Q: What chemical problem does this site pose?

A: The target is a glyoxalase from unclassified Paracoccaceae, possibly a single domain of it. The site is made largely of loops, where prolines, phenylalanines and a valine lie among acidic side chains and exposed backbone. A binder has to cover the greasy parts while giving the polar groups partners to replace the water they lose.

Q: The target sequence is: MRLDHIQLAIPQDSEDTCREFWVHCLQFKEIEKPENLKLRGGAWFHKEAVEIHLGVETPFFAAKKAHPGIAVKDIHALAGHLEQQGFSVIWDTALPDRDRFFTTDPVGNRIEFLGDT

The starting minibinder, our first incumbent, is: GKSFLEEIVELLEKAVAKGATVNKLLQILAQKFNENRSDDEKEAKRQVTFFSRVINAFSKLRRENGDDAAAALRLFRRLMAEYEAEVAEEDQ

Predicted starting complex, target first:
Amino acid sequence: MRLDHIQLAIPQDSEDTCREFWVHCLQFKEIEKPENLKLRGGAWFHKEAVEIHLGVETPFFAAKKAHPGIAVKDIHALAGHLEQQGFSVIWDTALPDRDRFFTTDPVGNRIEFLGDT
Amino acid sequence: GKSFLEEIVELLEKAVAKGATVNKLLQILAQKFNENRSDDEKEAKRQVTFFSRVINAFSKLRRENGDDAAAALRLFRRLMAEYEAEVAEEDQ
Repeated sequence: MRLDHIQLAIPQDSEDTCREFWVHCLQFKEIEKPENLKLRGGAWFHKEAVEIHLGVETPFFAAKKAHPGIAVKDIHALAGHLEQQGFSVIWDTALPDRDRFFTTDPVGNRIEFLGDT
Repeated sequence: GKSFLEEIVELLEKAVAKGATVNKLLQILAQKFNENRSDDEKEAKRQVTFFSRVINAFSKLRRENGDDAAAALRLFRRLMAEYEAEVAEEDQ
């Protein structure tokens, strides 16, 4: 088995704001949705082995604990880039052998980034 | 005591005074709206609809006018006043 994608909930009409985070800041590429799914709103993004689907949910609430964990090659470069773009970066030391930090996307979804082991 | 939206305005004012970016204001807003979901389904939907409107307005402002947190705060105050007027009219 392999992970195919992670879906995150977003509010109605927030796709462009989310693109600023996933596409412009994180350099994900947007995938065209199948024609029959375009009327639902949302957006699909891909980078390397990571595929993220944003789905519109009404009413929208970000999960308090549930979140994706994404491994990255140069976690410190990513953290610096996110801070330069004005996003919060909250480092965590709970994992003794692995660097990680948390951020939020523009709609409040919690995102975890981890350095490679 | 202060209303939920007035508490948000105070947090945004403090953040702007400290040189926050529009992205930081969005993260403050997102956190506060997610923490303060109303138990009333009608009001919760109103809150989420308003939050979505603010997100889109801030994103548009940043694209068109650059990273101007003071302008974003002024925009938030205008959107808040419009929202409060809409709620008062609906509840008549």

How are the binder's mutants judged?

A: Each is made from the incumbent, the best design so far, and compared with it. All structures and outcomes here are computed predictions, untested by experiment.

Q: Briefly: Arg63Tyr and binding?

A: It is predicted to impair it. In the binder's third helix, Arg63 forms a salt bridge with target Glu20. Tyrosine has no positive charge to offer, which may be why the mutant cannot be placed reliably on the target.

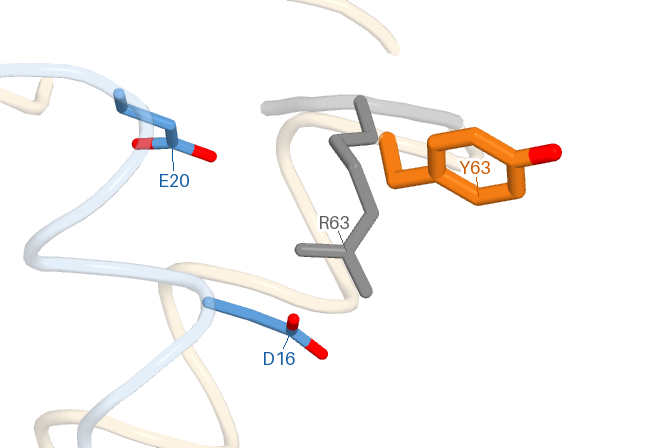
Arg63Tyr near target Asp16 and Glu20, with the old side chain gray, the new one orange and target residues blue. Each close-up shows one of several predicted models, with close polar atoms joined by dashes; some don't hold up in repeat predictions, and the text doesn't count them.

Q: After Val48Gln, does the binder attach better than before?

A: Yes, it is predicted to attach better. Val48, in the third helix, rests on target Pro59 and Phe60. Glutamine keeps both contacts, reaches target Pro11 and hydrogen-bonds to the backbone of Phe60, while binder Lys45 meets target Thr58. A longer side chain with a polar tip seems to suit a greasy loop with exposed backbone. This mutant becomes the incumbent.

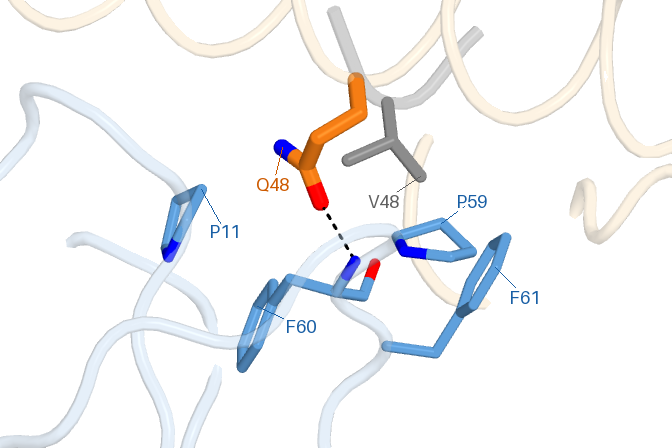
Val48Gln with target Pro11, Pro59, Phe60 and Phe61.

Q: Is Phe51Arg bad news for binding?

A: No, the prediction is roughly neutral. Phe51, a turn further along, lies against target Pro11, Phe60 and Val107. Arginine keeps the first two and trades packing on Val107 for a hydrogen bond to its backbone. Binder Ser52 gains a contact while binder Gln27, Ala44 and Lys45 lose theirs with target Ser88, Pro59 and Thr58. The changes may cancel out, and Phe51 stays.

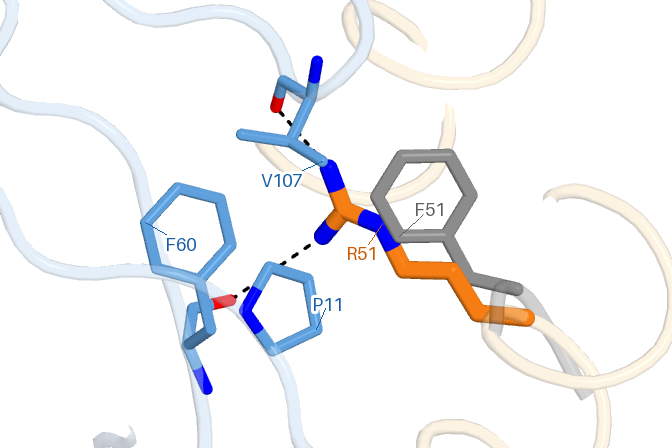
Phe51Arg with target Pro11, Phe60 and Val107.

Q: Assess whether Phe33Val damages binding.

A: It does; predicted binding suffers. Phe33, in the second helix, only grazes target Phe61. Valine makes fuller contact there, but binder Gln48 and Phe51 both lose target Pro11, and Phe51 also loses target Val107. The large ring may help hold those residues in position.

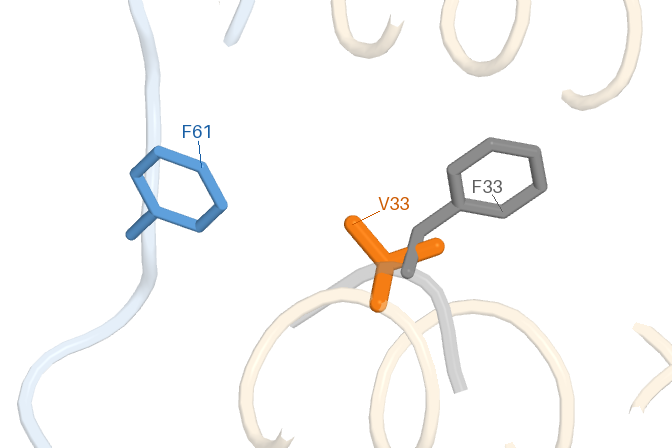
Phe33Val beside target Phe61.

Q: With Phe51Val, is binding tightened or loosened?

A: Greatly loosened, by the look of the prediction, and no dependable bound arrangement emerges. Valine is hydrophobic but probably too short to span target Pro11, Phe60 and Val107, as phenylalanine does. Even the long arginine reaches this patch.

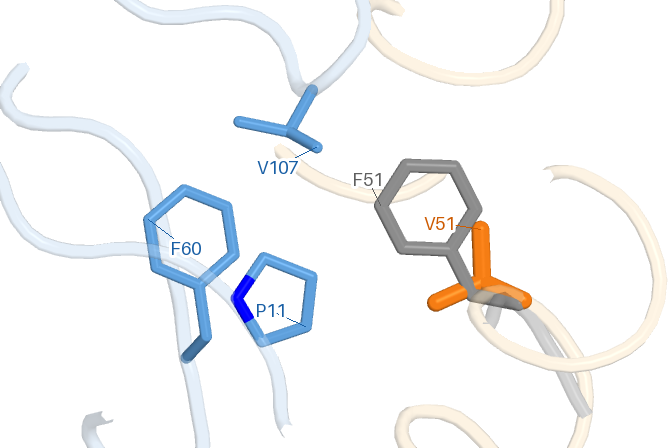
Phe51Val laid onto the earlier design's pose, with target Pro11, Phe60 and Val107.

Q: Briefly: Asn56Tyr and binding?

A: It impairs predicted binding. Asn56, in the third helix, hydrogen-bonds to target Thr17 and the backbone of target Asp13. With tyrosine, the binder's placement becomes uncertain. A bulky ring presumably cannot reproduce the bonds a compact amide makes at close range.

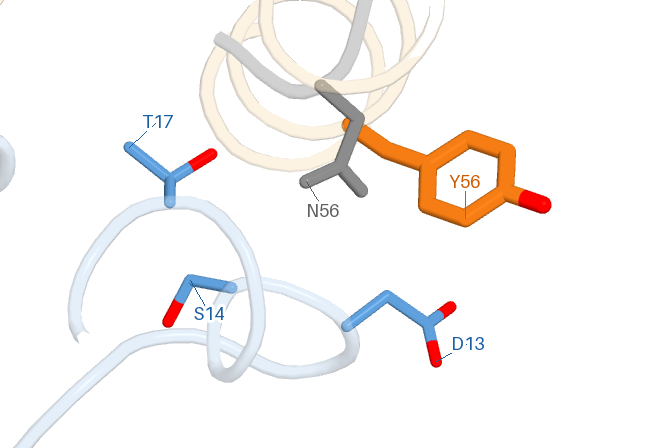
Asn56Tyr with target Asp13, Ser14 and Thr17.

Q: Does the binder hold on better after Lys24Arg?

A: Yes, it is expected to. In the incumbent, Lys24 of the second helix just brushes target Gly86. Arginine lies against target Ser88, and its backbone hydrogen-bonds to that of Gly86. Binder Gln27 gains a bond to target Thr103 but stops packing on Ser88, and the contacts of binder Ala44 and Lys45 lapse. Since the charge is unchanged, arginine's broader tip may be what helps. The new incumbent carries Val48Gln + Lys24Arg.

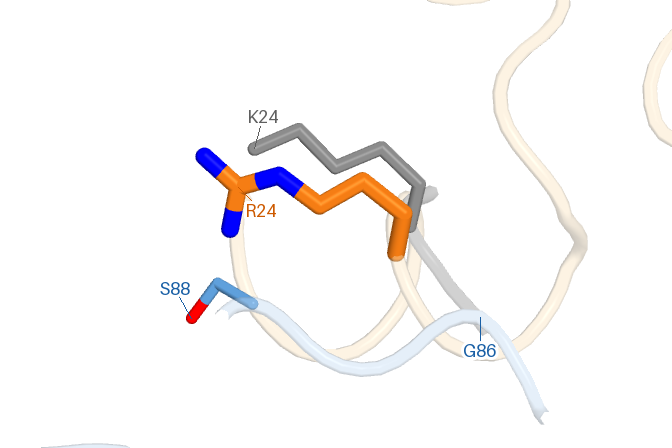
Lys24Arg with target Gly86 and Ser88.

Q: On this incumbent, is Phe51Arg bad news?

A: Yes, predicted binding suffers. Here Phe51 packs only on target Phe60. Arginine keeps that, adds target Pro11 and bonds to the backbones of target Phe60 and Val107, with further hydrogen bonds appearing along the helix. However, binder Arg24 leaves target Ser88. That loss, or the cost of partly burying a charge, may outweigh the gains.

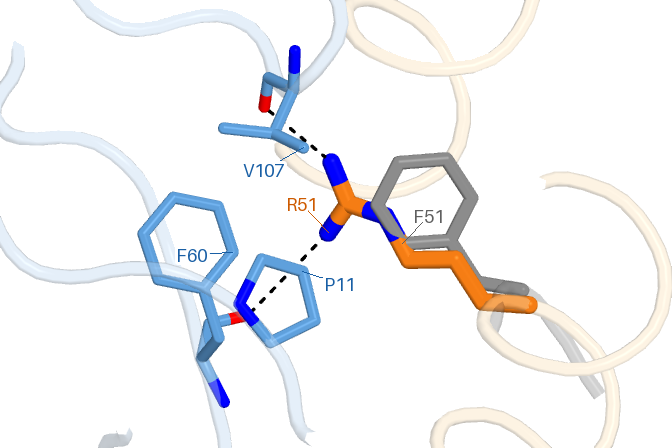
Phe51Arg with target Pro11, Phe60 and Val107.

Q: Assess whether Ser59Val harms binding.

A: It does; predicted binding falls sharply. Ser59, in the third helix, hardly meets target Thr17. Valine packs on target Thr17 and Glu20, binder Asn56 bonds to Thr17, and binder Arg62 and Arg63 form salt bridges with Glu20. Binder Phe51 loses target Phe60, but the contacts do not readily explain so large a drop.

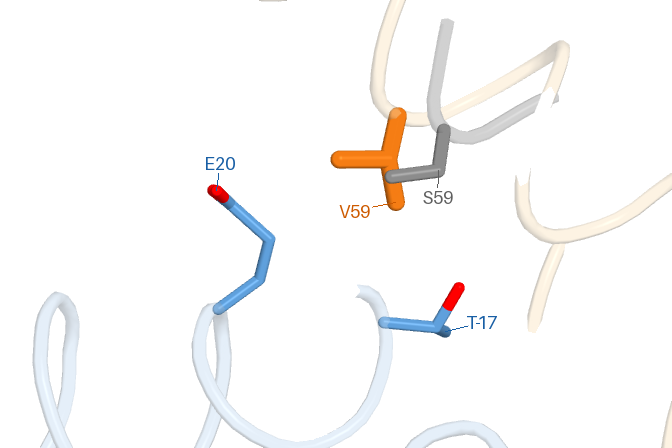
Ser59Val with target Thr17 and Glu20.

Q: Does Arg37Pro tighten or loosen binding?

A: It loosens it, going by the prediction. Arg37, in the loop between the binder's second and third helices, leans on target Phe61. Proline does too, and binder Gln48 and Ile55 gain contacts, but binder Arg24 loses target Ser88. Proline's rigid backbone may shift how the helices sit.

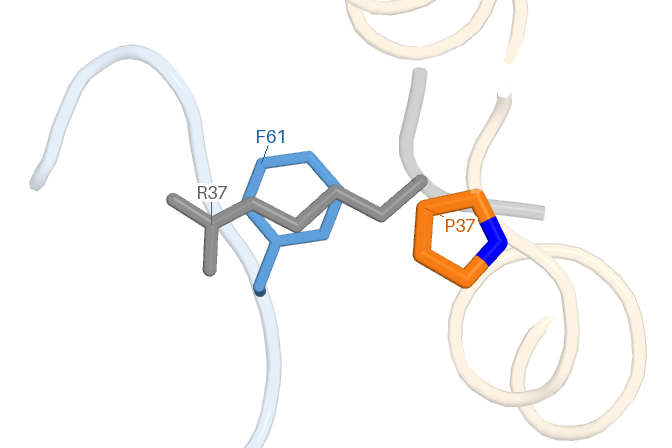
Arg37Pro beside target Phe61.

Q: Briefly: Asn34Phe and binding?

A: A severe impairment is predicted. Asn34, in the second helix, packs on target Ala62 and hydrogen-bonds to the backbones of target Ala62 and Val107, linking two loops. Phenylalanine's side chain can make neither bond and probably crowds the space. The mutant has no trustworthy position on the target.

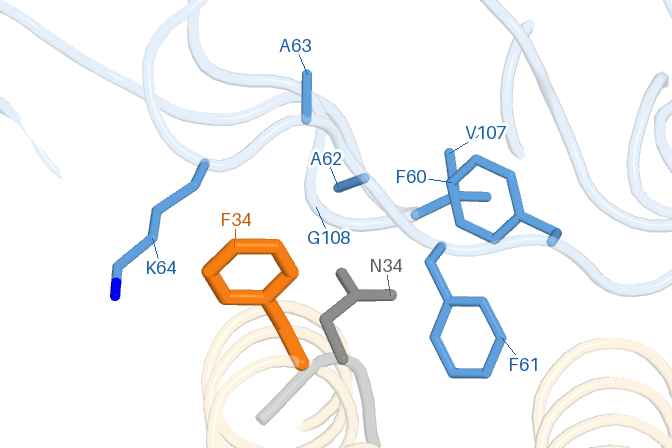
Asn34Phe with target Phe60, Phe61, Ala62, Lys64 and Val107.

Q: After Arg37Ser, does the binder attach better?

A: No, it is predicted to attach less well. Arginine's contact with target Phe61 disappears, and serine touches nothing on the target consistently, although binder Gln48 and Ser59 gain hydrogen bonds. Lost reach may matter, but proline keeps the contact and also does worse, so touching Phe61 is evidently not enough.

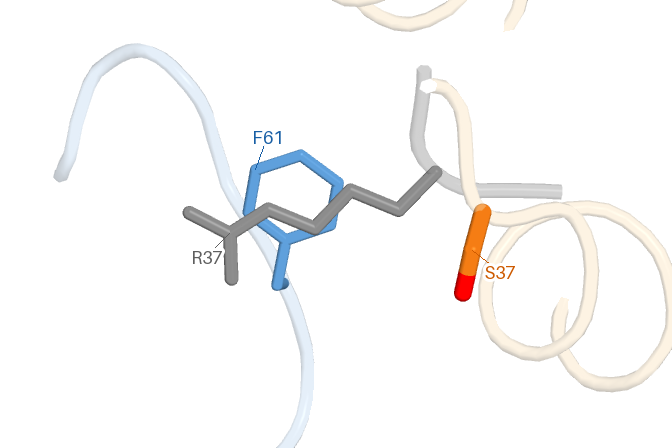
Arg37Ser beside target Phe61.

Q: Is Ser59Lys bad news for binding?

A: Yes, predicted binding suffers badly. Serine only skims target Thr17, yet with lysine no convincing complex forms. Target Asp16 and Glu20 might seem to invite a positive charge, but both valine and lysine fare poorly on this incumbent, which suggests that room is limited.

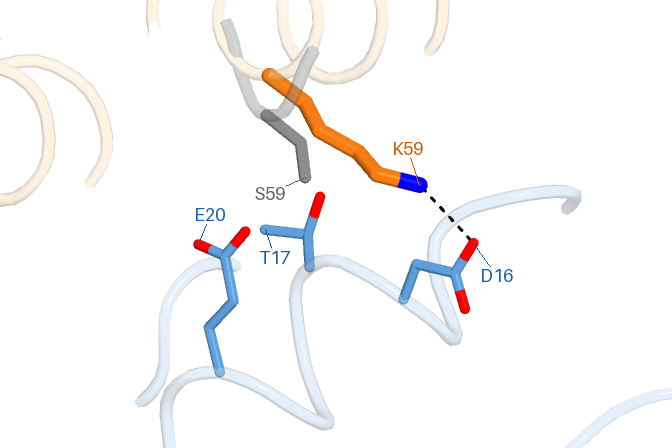
Ser59Lys with target Asp16, Thr17 and Glu20.

Q: Assess whether Ser52Val damages binding.

A: It doesn't; predicted binding improves greatly. Ser52, in the third helix, hydrogen-bonds to the backbone of target Gln12. Valine gives that up to pack on target Pro11 and Asp13, and binder Gln48 regains Pro11 and its bond to the backbone of target Phe60. Covering the proline ring plausibly outweighs the lost bond, even though binder Phe51 leaves Phe60 and binder Arg37 nears the like-charged target Lys64. The incumbent now carries Val48Gln + Lys24Arg + Ser52Val.

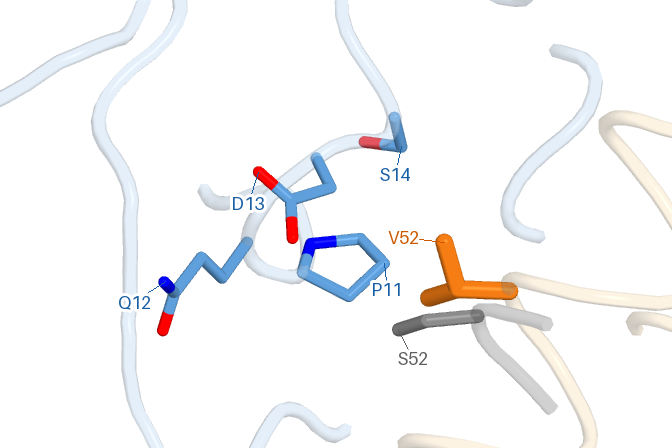
Ser52Val with target Pro11, Gln12, Asp13 and Ser14.

Q: With Ser59Val on this incumbent, is binding tightened or loosened?

A: Seemingly neither, as modelled. Serine now rests on target Thr17, and valine touches target Glu20 as well. Binder Arg62 swaps its hydrogen bond to target Gln85 for a salt bridge with Glu20, and binder Arg63 pairs with target Asp16. The earlier penalty is gone, perhaps because Val52 seats the helix differently. With no gain, Ser59 stays.

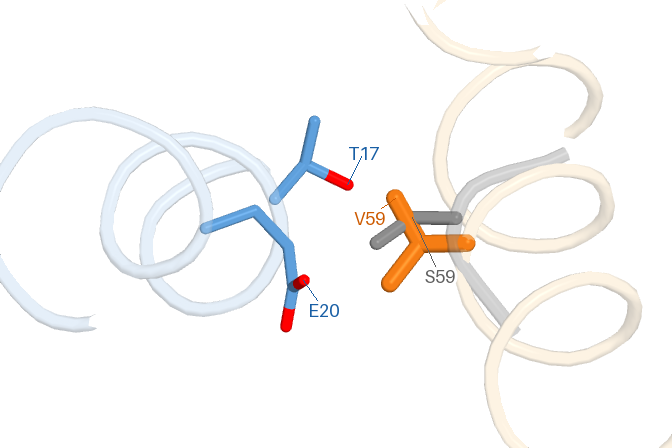
Ser59Val with target Thr17 and Glu20.

Q: Briefly: Phe51Arg and binding, with Val52 present?

A: It impairs predicted binding heavily. Phe51 now packs on target Val107. Arginine instead packs on target Phe60 and bonds to the backbones of both. Further off, binder Arg24 loses target Gly86 and Ser88, and binder Gln27 loses its bond to target Thr103 while packing on Ser88 again. Both times Phe51Arg does worse, Arg24 is dislodged, hinting that these two sites are coupled.

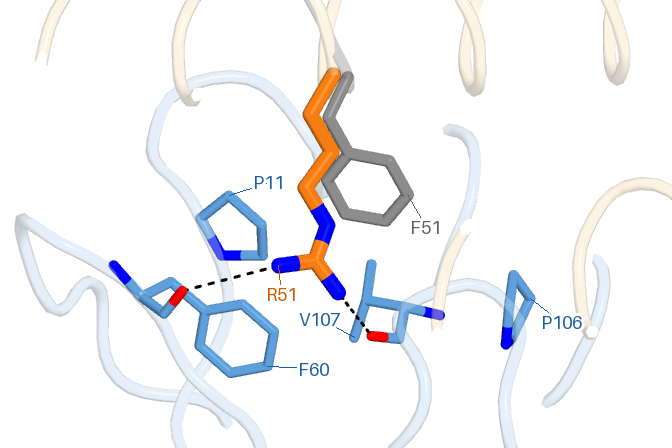
Phe51Arg with target Pro11, Phe60, Pro106 and Val107.

Q: After Glu35Asp, does the binder attach better?

A: No, it is predicted to attach about as before. At this position in the second helix, neither acid makes a lasting contact with the target, so shortening the side chain probably matters little. Glu35 stays.

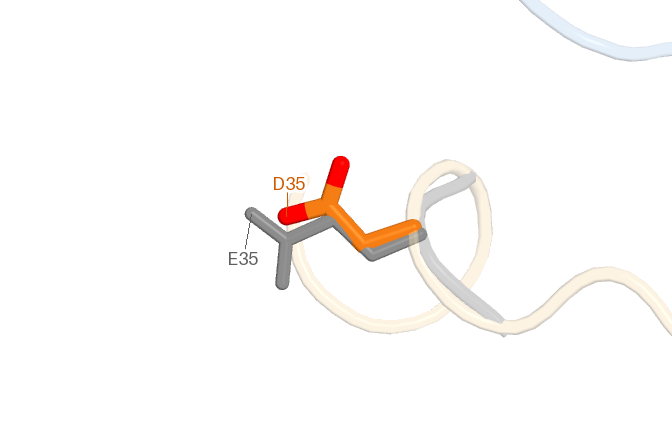
Glu35Asp, with no target residue close enough to be drawn.

Q: Which design comes out best overall?

A: The one carrying Val48Gln + Lys24Arg + Ser52Val. It has a confidently modelled interface and is predicted to bind far better than the start.

Its sequence is: GKSFLEEIVELLEKAVAKGATVNRLLQILAQKFNENRSDDEKEAKRQQTFFVRVINAFSKLRRENGDDAAAALRLFRRLMAEYEAEVAEEDQ

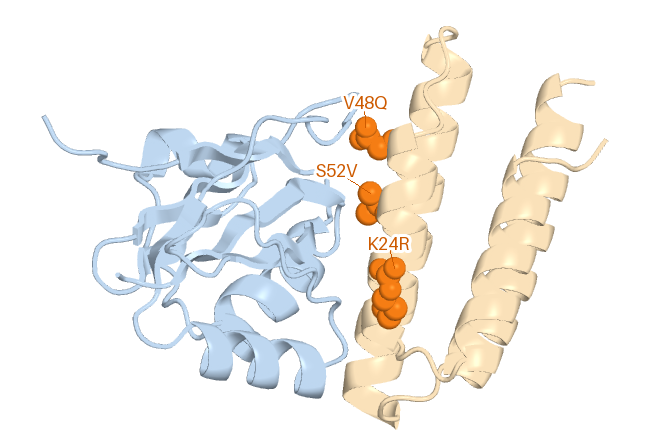
The whole final complex, with the target pale blue, the binder pale orange and the side chains that differ from the start as orange spheres.

Q: What does this target want from a binder?

A: Along the binder's third helix, the predictions favor a long side chain with a polar tip at 48, for target Pro59 and Phe60; a large hydrophobic ring at 51, against target Val107; and a compact hydrophobic group at 52, over target Pro11. They also favor a small amide at 56, for target Asp13 and Thr17, a small residue at 59, and a positive charge at 63, facing target Glu20.

In and just after the second helix, they favor arginine at 24 beside target Gly86 and Ser88, phenylalanine at 33 as a likely support, asparagine at 34 for the target's exposed backbone, and arginine at 37 against target Phe61. Binder Thr21, Asn23 and Gln27 also hydrogen-bond to the target, though no mutant tests them.

The predictions argue against aromatic rings at 34, 56 and 63, valine at 33 or 51, proline or serine at 37, and lysine at 59. Arginine at 51 and valine at 59 range from neutral to very costly depending on the rest of the binder, even though both add contacts, so each mutation needs judging in the design that will carry it.